Designing a minibinder against a DUF188 family protein from Halobacterium

Target sequence: MQAVAIDTNALLLPATQPLRLFEELDRLLGDYDAVVPQAVHDELVALAAGAGETASAASVGVDLATDRCGTLRTDVSYADDALHALAVSEDVDAVVTNDGPLKERVLDAGTPVIHLRGRTQLTITRP

Starting binder sequence: MTDEERALAAFERFLDAYPFTPEQKETMREVVEANLPYSARHLAKIASPEEYERAARDFFRGIFLLTFPEAKEIFAEEAAQ

Structure prediction before any mutation:
């Protein structure tokens, strides 16, 4: 069973793009477990509780993380660092992110990155 | 009736409530329709029936501003409709 970690920004995409996030993951991966580090979940909760423009998107992201993903406990408090650590340890088979700097870190660790292609699809970039 | 029917109706009222351009409406429809089940379930969780219209408008306003951040003045003109 493949494990795929999902970044905060990827969980915001359903609110801002005509992207069916989990349907695209189903298409690319078949059988997989979606996981979210605790740091990503905490970041989403904080964004959802804020007064900023991302609160609506983050609220949906929290629901998606709770309903569609398992949560991984980590000792790392920053979301990017937690996702990178999972890539280095090979605890996940791919990371879903549209963040350029995180993508580079994950690829450098030897782990594939799933990211947006166009407006409606996801694609895989391999190291 | 269904959560999705209720959310879509509220979305259409949101689109009619402000002077959005045709292009803004089209983009918002694409985004919202692709993700309607998630949005509908979320709105049903967070809003009582009495607060639903207000909660839905606030929700779709937030989505609009993420999609079109440069157009936030549309909402500053509450009397513009």
């Amino acid at each position: 069973m493949q494990a795929v970690a999902i970044d905060t920004n990827a969980l915001l995409l359903p609110a801002t793009q005509p992207l069916r996030l989990f349907e695209e993951l189903d298409r690319l991966l078949g059988d997989y477990d979606a996981v979210v580090p605790q740091a990503v979940h905490d970041e989403l909760v904080a964004l959802a509780a804020g007064a900023g423009e991302t609160a609506s998107a983050a609220s949906v992201g929290v629901d998606l993380a709770t309903d569609r993903c398992g949560t991984l406990r980590t000792d790392v408090s920053y979301a990017d660092d937690a996702l990178h650590a999972l890539a280095v340890s090979e605890d996940v088979d791919a990371v879903v992110t549209n963040d350029g700097p995180l993508k580079e870190r994950v690829l450098d660790a030897g782990t594939p990155v799933i990211h947006l292609r166009g407006r409606t699809q996801l694609t895989i970039t391999r190291p | 009736m269904t959560d999705e029917e209720r959310a879509l109706a509220a979305f259409e009222r949101f689109l009619d409530a402000y002077p959005f351009t045709p292009e803004q409406k089209e983009t918002m429809r694409e985004v919202v329709e692709a993700n309607l089940p998630y949005s509908a379930r979320h709105l049903a969780k967070i809003a009582s029936p009495e607060e639903y219209e207000r909660a839905a408008r606030d929700f779709f306003r937030g989505i609009f501003l993420l999609t079109f951040p440069e157009a936030k003045e549309i909402f500053a003109e509450e009397a513009a409709q």

All structures and effects on binding described here come from computational prediction, and none from laboratory measurement.

1. The first candidate carries V31W and H42Y in binder helix 2 and G62Q in helix 3. V31 rests against target T16 and Q17, H42 touches target S59 and hydrogen-bonds to D63, and G62 grazes target E53 and S56. The combination is predicted to be damaging, so the starting design remains the baseline. No reliable binding arrangement emerges. All three side chains grow, which makes crowding plausible, but their effects cannot be separated.

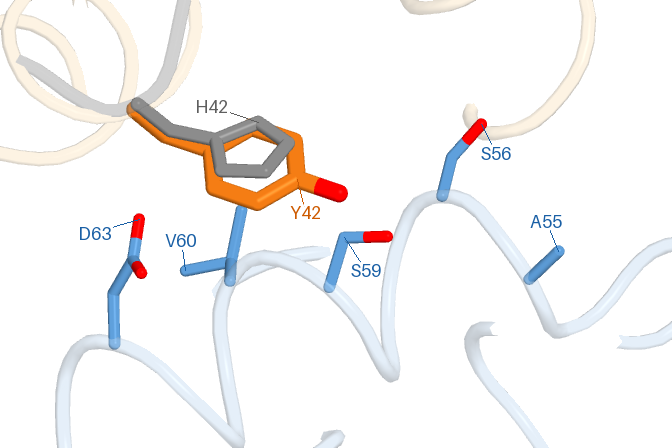
H42Y is shown with the candidate laid onto the earlier design's pose, the old side chain in gray, the new in orange, and target A55, S56, S59, V60 and D63 in blue. The close-ups each come from a single predicted structure, whose polar contacts are dashed; the text follows the consensus of the predictions, so the two can differ.

2. T67I replaces a helix 3 threonine that only brushes target A15 and T16. This substitution is predicted to be advantageous and enters the baseline. I67 now sits against target T16. Isoleucine keeps threonine's branched shape while exchanging its hydroxyl for a larger hydrocarbon group, which probably covers the nonpolar part of the target threonine better.

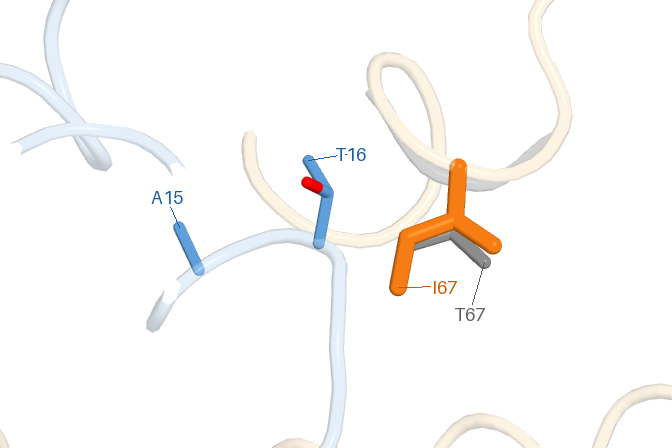
T67I is shown beside target A15 and T16.

3. N35F in helix 2 comes with F59S and L65N in helix 3. N35 hydrogen-bonds to the target backbone at P14 and L19. F59 lies against target S56 and V60, its backbone bonding to S56, while L65 skims target E53. The predicted effect is severely damaging, and the baseline stands. The binder can no longer be placed with confidence. A phenylalanine side chain cannot make asparagine's hydrogen bonds, and serine cannot fill the space of a ring, so both helices may lose an anchor.

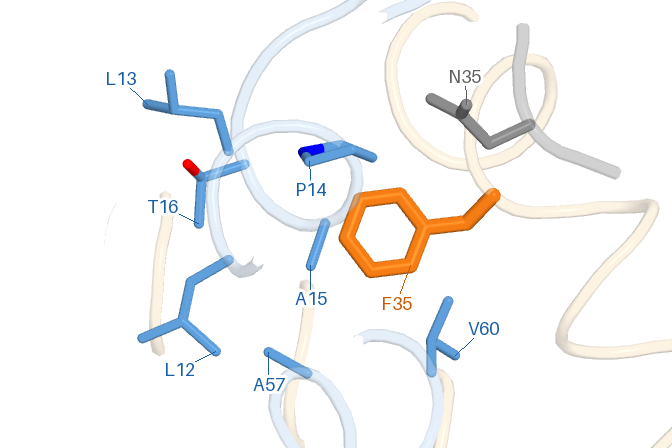
N35F, with the candidate laid onto the earlier design's pose, appears among target L12 to T16, A57 and V60.

4. The next candidate combines E30P, D58S and I67N. In helix 2, E30 touches target P18 and forms a salt bridge with R119. In helix 3, D58 just reaches target S56, and I67 meets target T16. Together the substitutions are predicted to be strongly damaging and are dropped. The bound arrangement becomes uncertain. Proline removes the charge and tends to disrupt a helix, while asparagine makes a useful nonpolar position polar, and either could contribute.

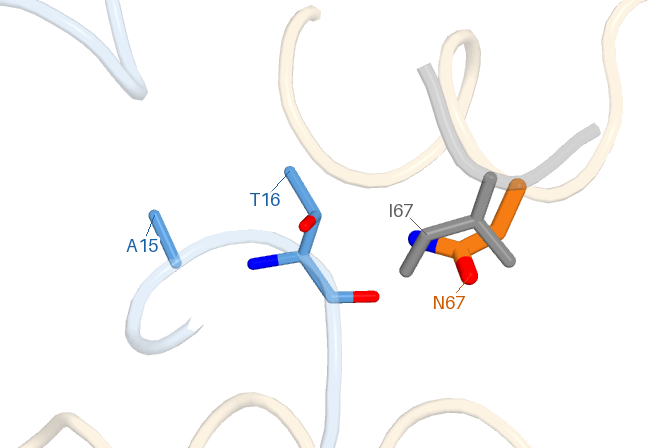
I67N is drawn with target A15 and T16.

5. E33D, A34I and R41K all fall in helix 2, where E33 grazes target R20, A34 touches target P18 and R41 pairs with target D67. This set is predicted to be damaging, leaving the baseline unchanged. D33 makes no lasting contact, K41 keeps the salt bridge, and I34 spreads across target P18, L19 and R20. However, binder N35 loses its packing against target P14 and its bond to the L19 backbone, and binder Y38 loses a hydrogen bond to target R68. The bulkier I34 may gain its contacts by displacing its neighbors.

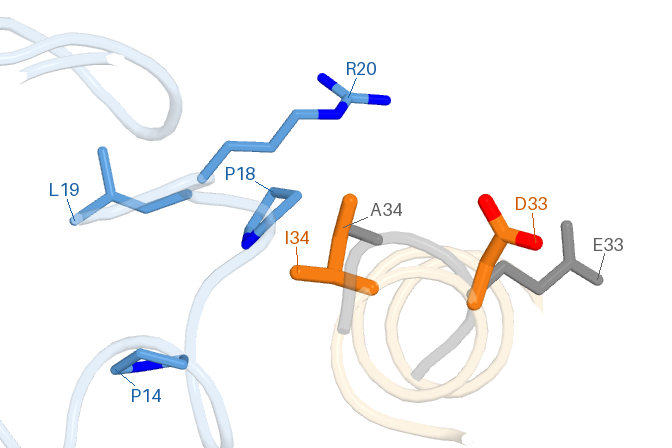
A34I and E33D appear with target P14, P18, L19 and R20.

6. V31I adds one carbon to a helix 2 side chain lying against target A15, T16 and Q17. The prediction is advantageous, and I31 is carried forward. It covers target T16, Q17 and P18, while binder Y38 gains a hydrogen bond to target E23. The small extension probably reaches the proline ring without forcing the surfaces apart.

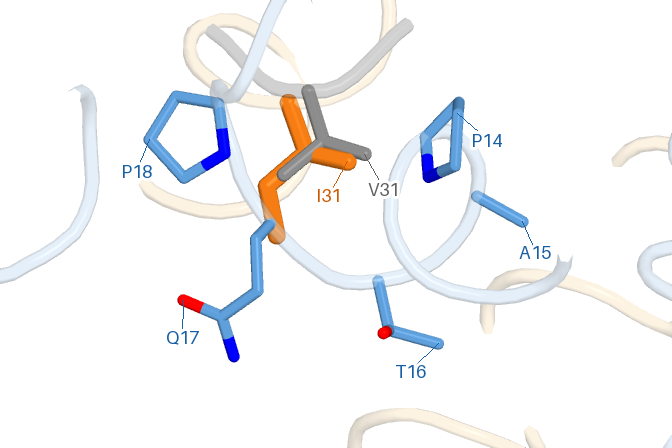
V31I is shown against the target stretch from P14 to P18.

7. N35L and Y38L in helix 2 accompany I63H in helix 3. N35 bonds to the target backbone at P14, Q17 and L19. Y38 bonds to target E23 and touches L64, and I63 nestles against target A15, S56 and A57. The candidate is predicted to be highly damaging and is discarded. It has no dependable placement on the target. The leucines give up side-chain hydrogen bonds while histidine brings polarity to a largely nonpolar patch, suggesting a mismatch on both helices.

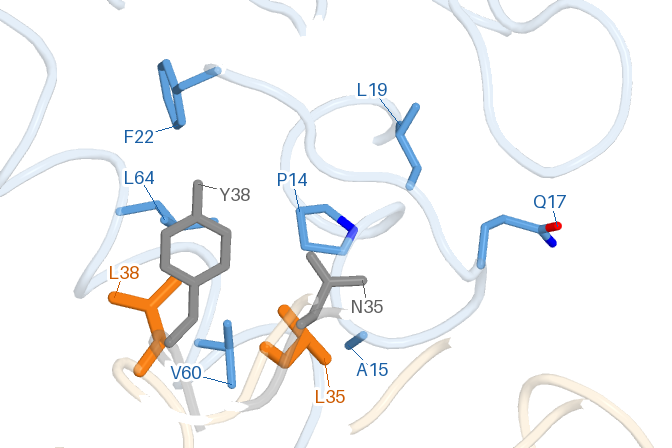
N35L and Y38L are drawn among target P14, A15, Q17, L19, F22, V60 and L64.

8. A34I in helix 2 is now joined by F59W and L66E in helix 3. A34 contacts target P18, F59 covers target S56 and V60, and L66 lies across target T16, E53 and T54. A strongly damaging effect is predicted, so none is kept. I34 again adds target L19 and R20, W59 adds target S59, and E66 hydrogen-bonds to target T54 but leaves E53, perhaps through charge repulsion. Binder N35 loses its bonds to the target backbone at P14 and L19. Both candidates containing I34 thus disturb N35, which suggests that bulk here is costly.

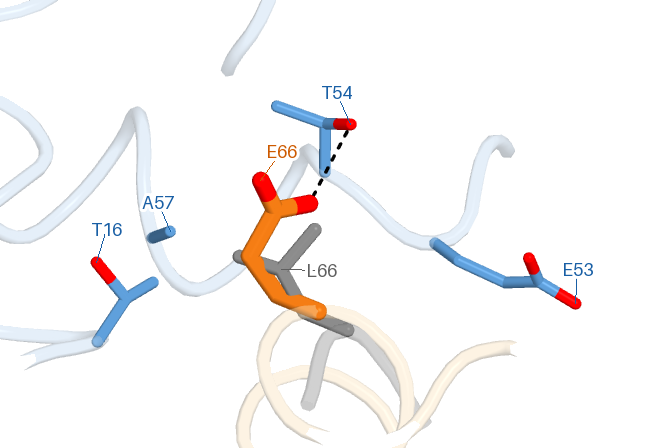
L66E appears with target T16, E53, T54 and A57.

9. R41K is tested alone, at a helix 2 position with no persistent target contact in the current baseline. It is predicted to be tolerated, with essentially no change, and R41 stays. K41 forms a salt bridge with target D67, and the backbone of binder A34 bonds to target R20. These additions may yield little because water competes well for exposed polar groups.

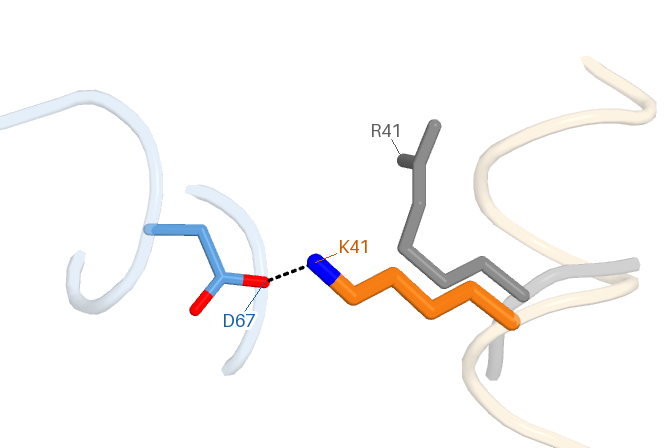
R41K is shown with target D67.

10. This candidate makes A34L in helix 2 and I63Y and L66R in helix 3. A34 meets target P18, I63 meets target A15, S56 and A57, and L66 meets target T16, E53 and T54. The trio is predicted to be severely damaging, and the baseline holds. No trustworthy complex is obtained. Each replacement is larger than the original, so overfilling a close-fitting surface is a reasonable explanation.

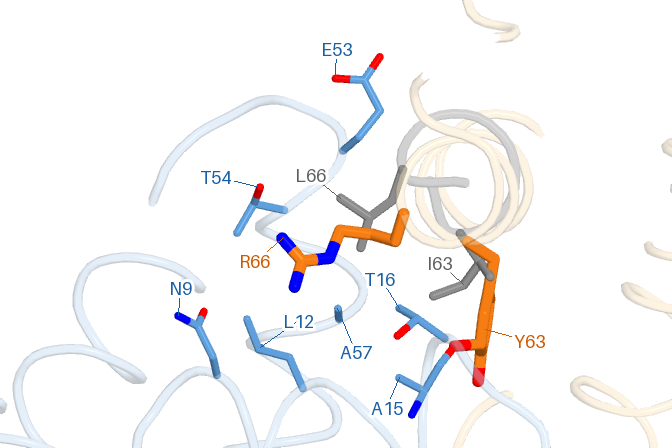
L66R and I63Y are drawn with target N9, L12, A15, T16, E53, T54 and A57.

11. I31N, F59H and I63G alter three hydrophobic residues. In helix 2, I31 lies along target T16 to P18. In helix 3, F59 touches target S56 and V60, and I63 touches target A15, S56 and A57. Predicted to be very damaging, the set is not retained. The binder's position is left unresolved, probably because two polar replacements and a glycine strip away much of its nonpolar contact surface. Glycine may also loosen the helix.

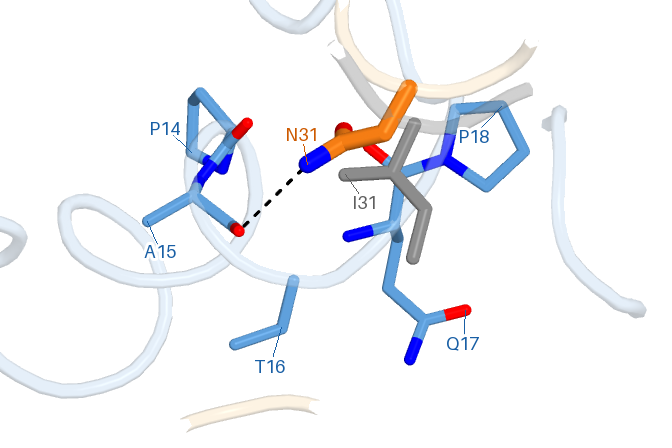
I31N appears beside target P14 to P18.

12. I31F and R41K in helix 2 are combined with L66T in helix 3. I31 contacts target T16 to P18, R41 has no regular partner, and L66 contacts target T16, E53 and T54. The result is predicted to be heavily damaging, and the baseline is kept. The candidate finds no convincing fit. Since R41K alone is tolerated, suspicion falls on the large ring at binder position 31, the shorter reach at 66, or both.

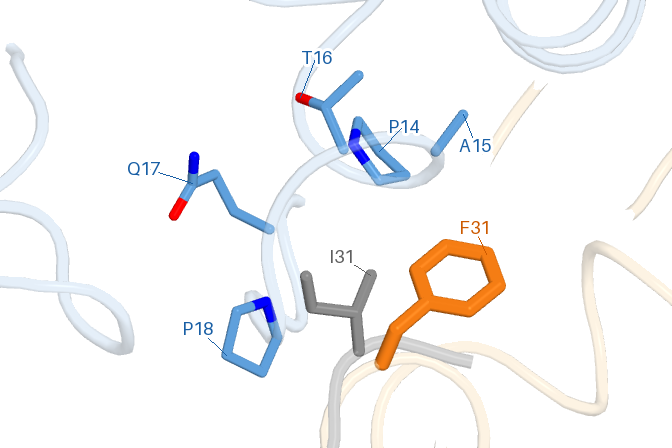
I31F is shown beside target P14 to P18.

13. T27Y, S39L and R41K change three helix 2 residues that lack consistent target contacts. This candidate is predicted to be advantageous, and all three substitutions join the baseline. Y27 hydrogen-bonds to target Q17 and the T16 backbone and leans on P18 and R119. L39 reaches target V60, and K41 pairs with target D67. The binder backbone gains a bond from A34 to target R20 and loses one from F59 to target S56. Given the neutral result for R41K alone, the gain probably comes from Y27, L39 or both widening the interface.

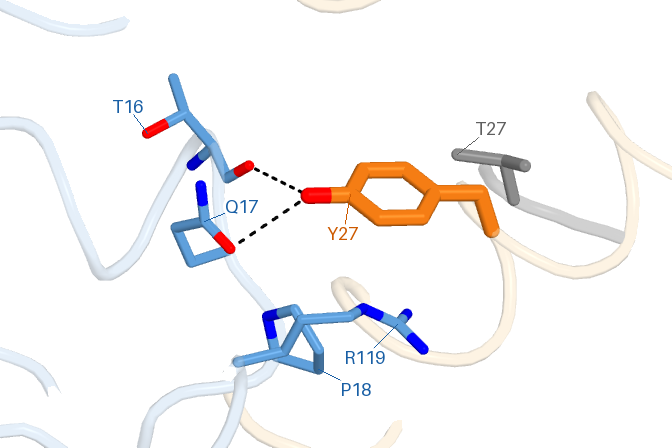
T27Y is drawn with target T16, Q17, P18 and R119.

14. A55G removes a methyl group from a helix 3 residue that does not engage the target. The substitution is predicted to be tolerated, without benefit, and is not adopted. G55 makes no lasting contact either, and any cost in helix stability appears too small to matter.

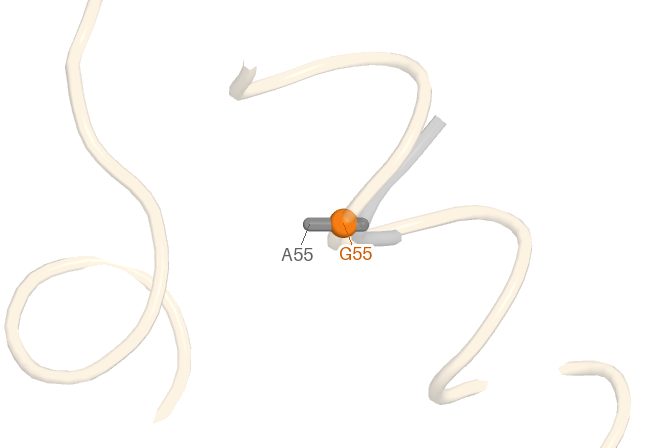
A55G is shown with no target residue near enough to draw.

15. E33Q neutralizes a helix 2 glutamate that lightly brushes target R20. Predicted binding is about the same, so the substitution is tolerated but the baseline keeps E33. Q33 is equally marginal against target R20, while binder L39 picks up target A15. The negative charge here seems to contribute little.

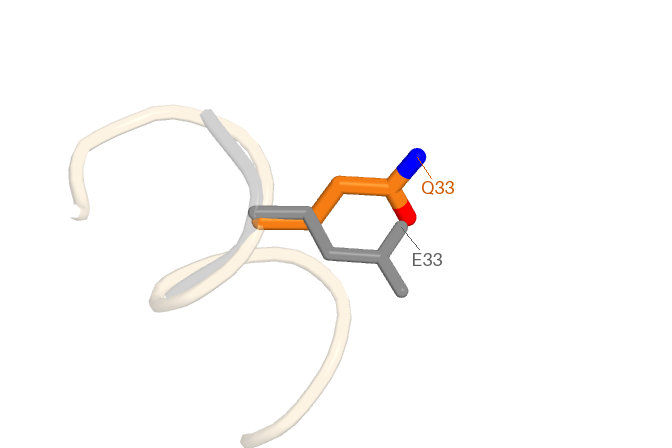
E33Q is shown without target residues, as none lies close enough to draw.

16. I31V and E33S in helix 2 come with F59I in helix 3. I31 spans target A15 to P18, E33 skims target R20, and F59 covers target S56 and V60. The combination is predicted to be strongly damaging and is set aside. V31 keeps the same partners and S33 has no stable one, but I59 loses target V60. Binder I63 also loses target S56 and A57, and target E53 meets binder L65 instead of L66. This pattern suggests that the phenylalanine ring helps seat helix 3.

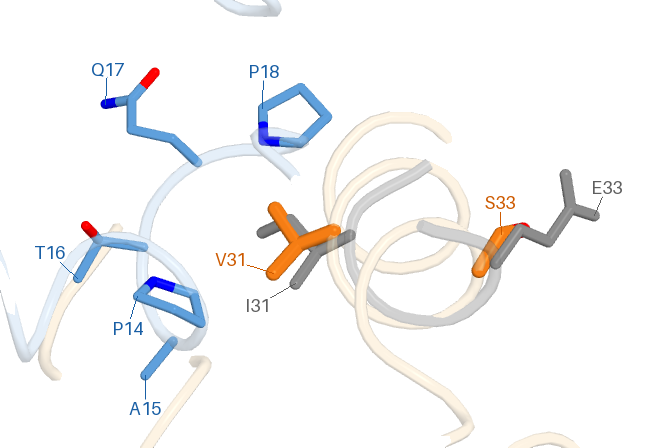
I31V and E33S appear with target P14 to P18.

17. E78D shortens an acidic side chain in helix 4 that has no sustained contact with the target. It is predicted to be tolerated, making no real difference, and the baseline stays. D78 likewise has no partner, as might be expected when a charge is conserved outside the interface.

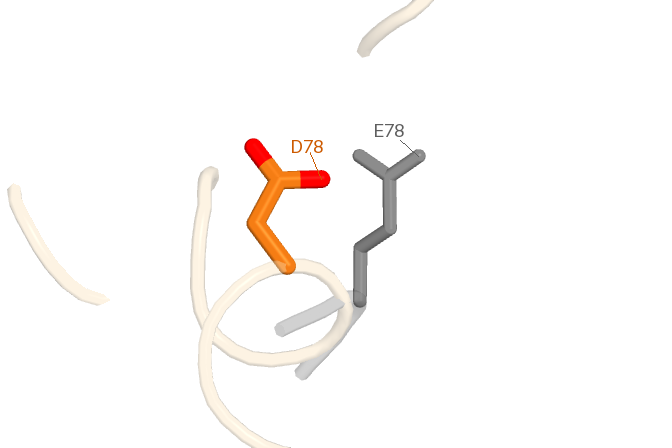
E78D is shown with the old binder laid onto the new pose and no target residue within drawing range.

18. H42Y returns on its own. In helix 2, H42 hydrogen-bonds to target S59 and D63 and fits against both of them and V60. The substitution is predicted to be damaging, so histidine stays. Y42 still touches target S59 and V60 but loses the hydrogen bonds and the contact with D63. Its hydroxyl probably lies too far out to stand in for the histidine nitrogens.

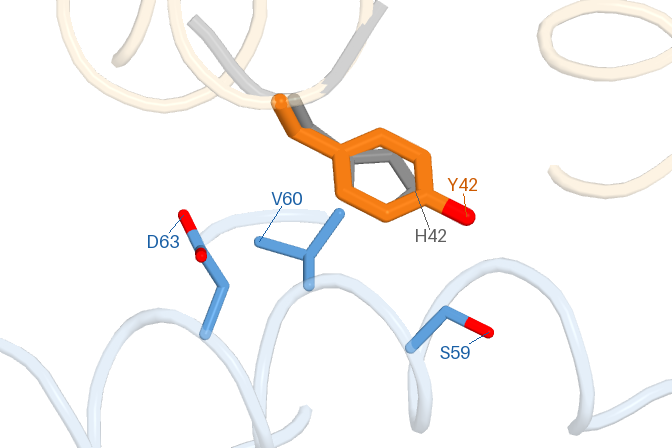
H42Y is drawn with target S59, V60 and D63.

19. A55G, F60W and L66N all lie in helix 3. Binder A55 and F60 have no regular target partners, while L66 rests on target T16, E53 and T54. The candidate is predicted to be advantageous and becomes the baseline. N66 keeps those partners and adds a hydrogen bond to the target E53 backbone, whereas G55 and W60 remain unengaged. Binder L39 gains target A15, and binder Y27 loses its bond to target Q17. The neutral amide may suit this polar patch, though W60 could also help within the binder, and A55G alone changes little.

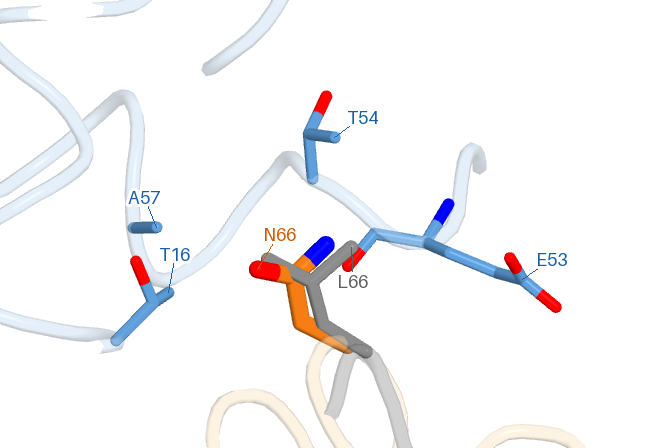
L66N appears with target T16, E53, T54 and A57.

Candidate 19 is the best design overall. It carries T27Y, V31I, S39L, R41K, A55G, F60W, L66N and T67I, has a confidently modelled interface, and is predicted to be far better than the start.

Final binder sequence: MTDEERALAAFERFLDAYPFTPEQKEYMREIVEANLPYLAKHLAKIASPEEYERGARDFWRGIFLNIFPEAKEIFAEEAAQ

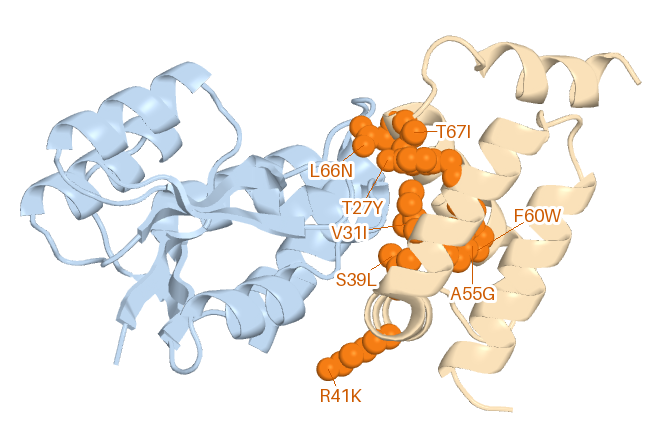
The whole final complex shows the target in pale blue, the binder in pale orange, and the side chains that differ from the start as orange spheres.

Against this target, the predictions favor an interface carried by binder helices 2 and 3. Along target P14 to L19, they favor a backbone-bonding asparagine at binder position 35, a small alanine at 34 and medium, branched hydrophobic residues at 31 and 67. Isoleucine is supported by a single substitution at each of those last two positions. Binder Y27 and E30 extend this patch across target P18 and R119.

Around target A15, S56, A57 and V60, the preferred binder surface is nonpolar, with F59, I63 and probably L39. Polar partners surround it: binder H42 bonds to target S59 and D63, binder Y38 bonds to target E23 and R68, and binder K41 and K45 face the target's acidic D63 and D67, although arginine serves about equally at 41. Binder position 66 accepts leucine or asparagine beside target E53, while 33, 55 and 78 tolerate the modest changes tested alone.

The predictions disfavor tyrosine at binder position 42. With less certainty, because the substitutions come in groups, they also argue against aromatic rings at 31, bulk at 34, proline at 30, loss of the amide at 35, charge at 66, and replacement of F59 or I63. They favor adding contact only where the hydrogen bonds of binder N35 and H42 stay in place.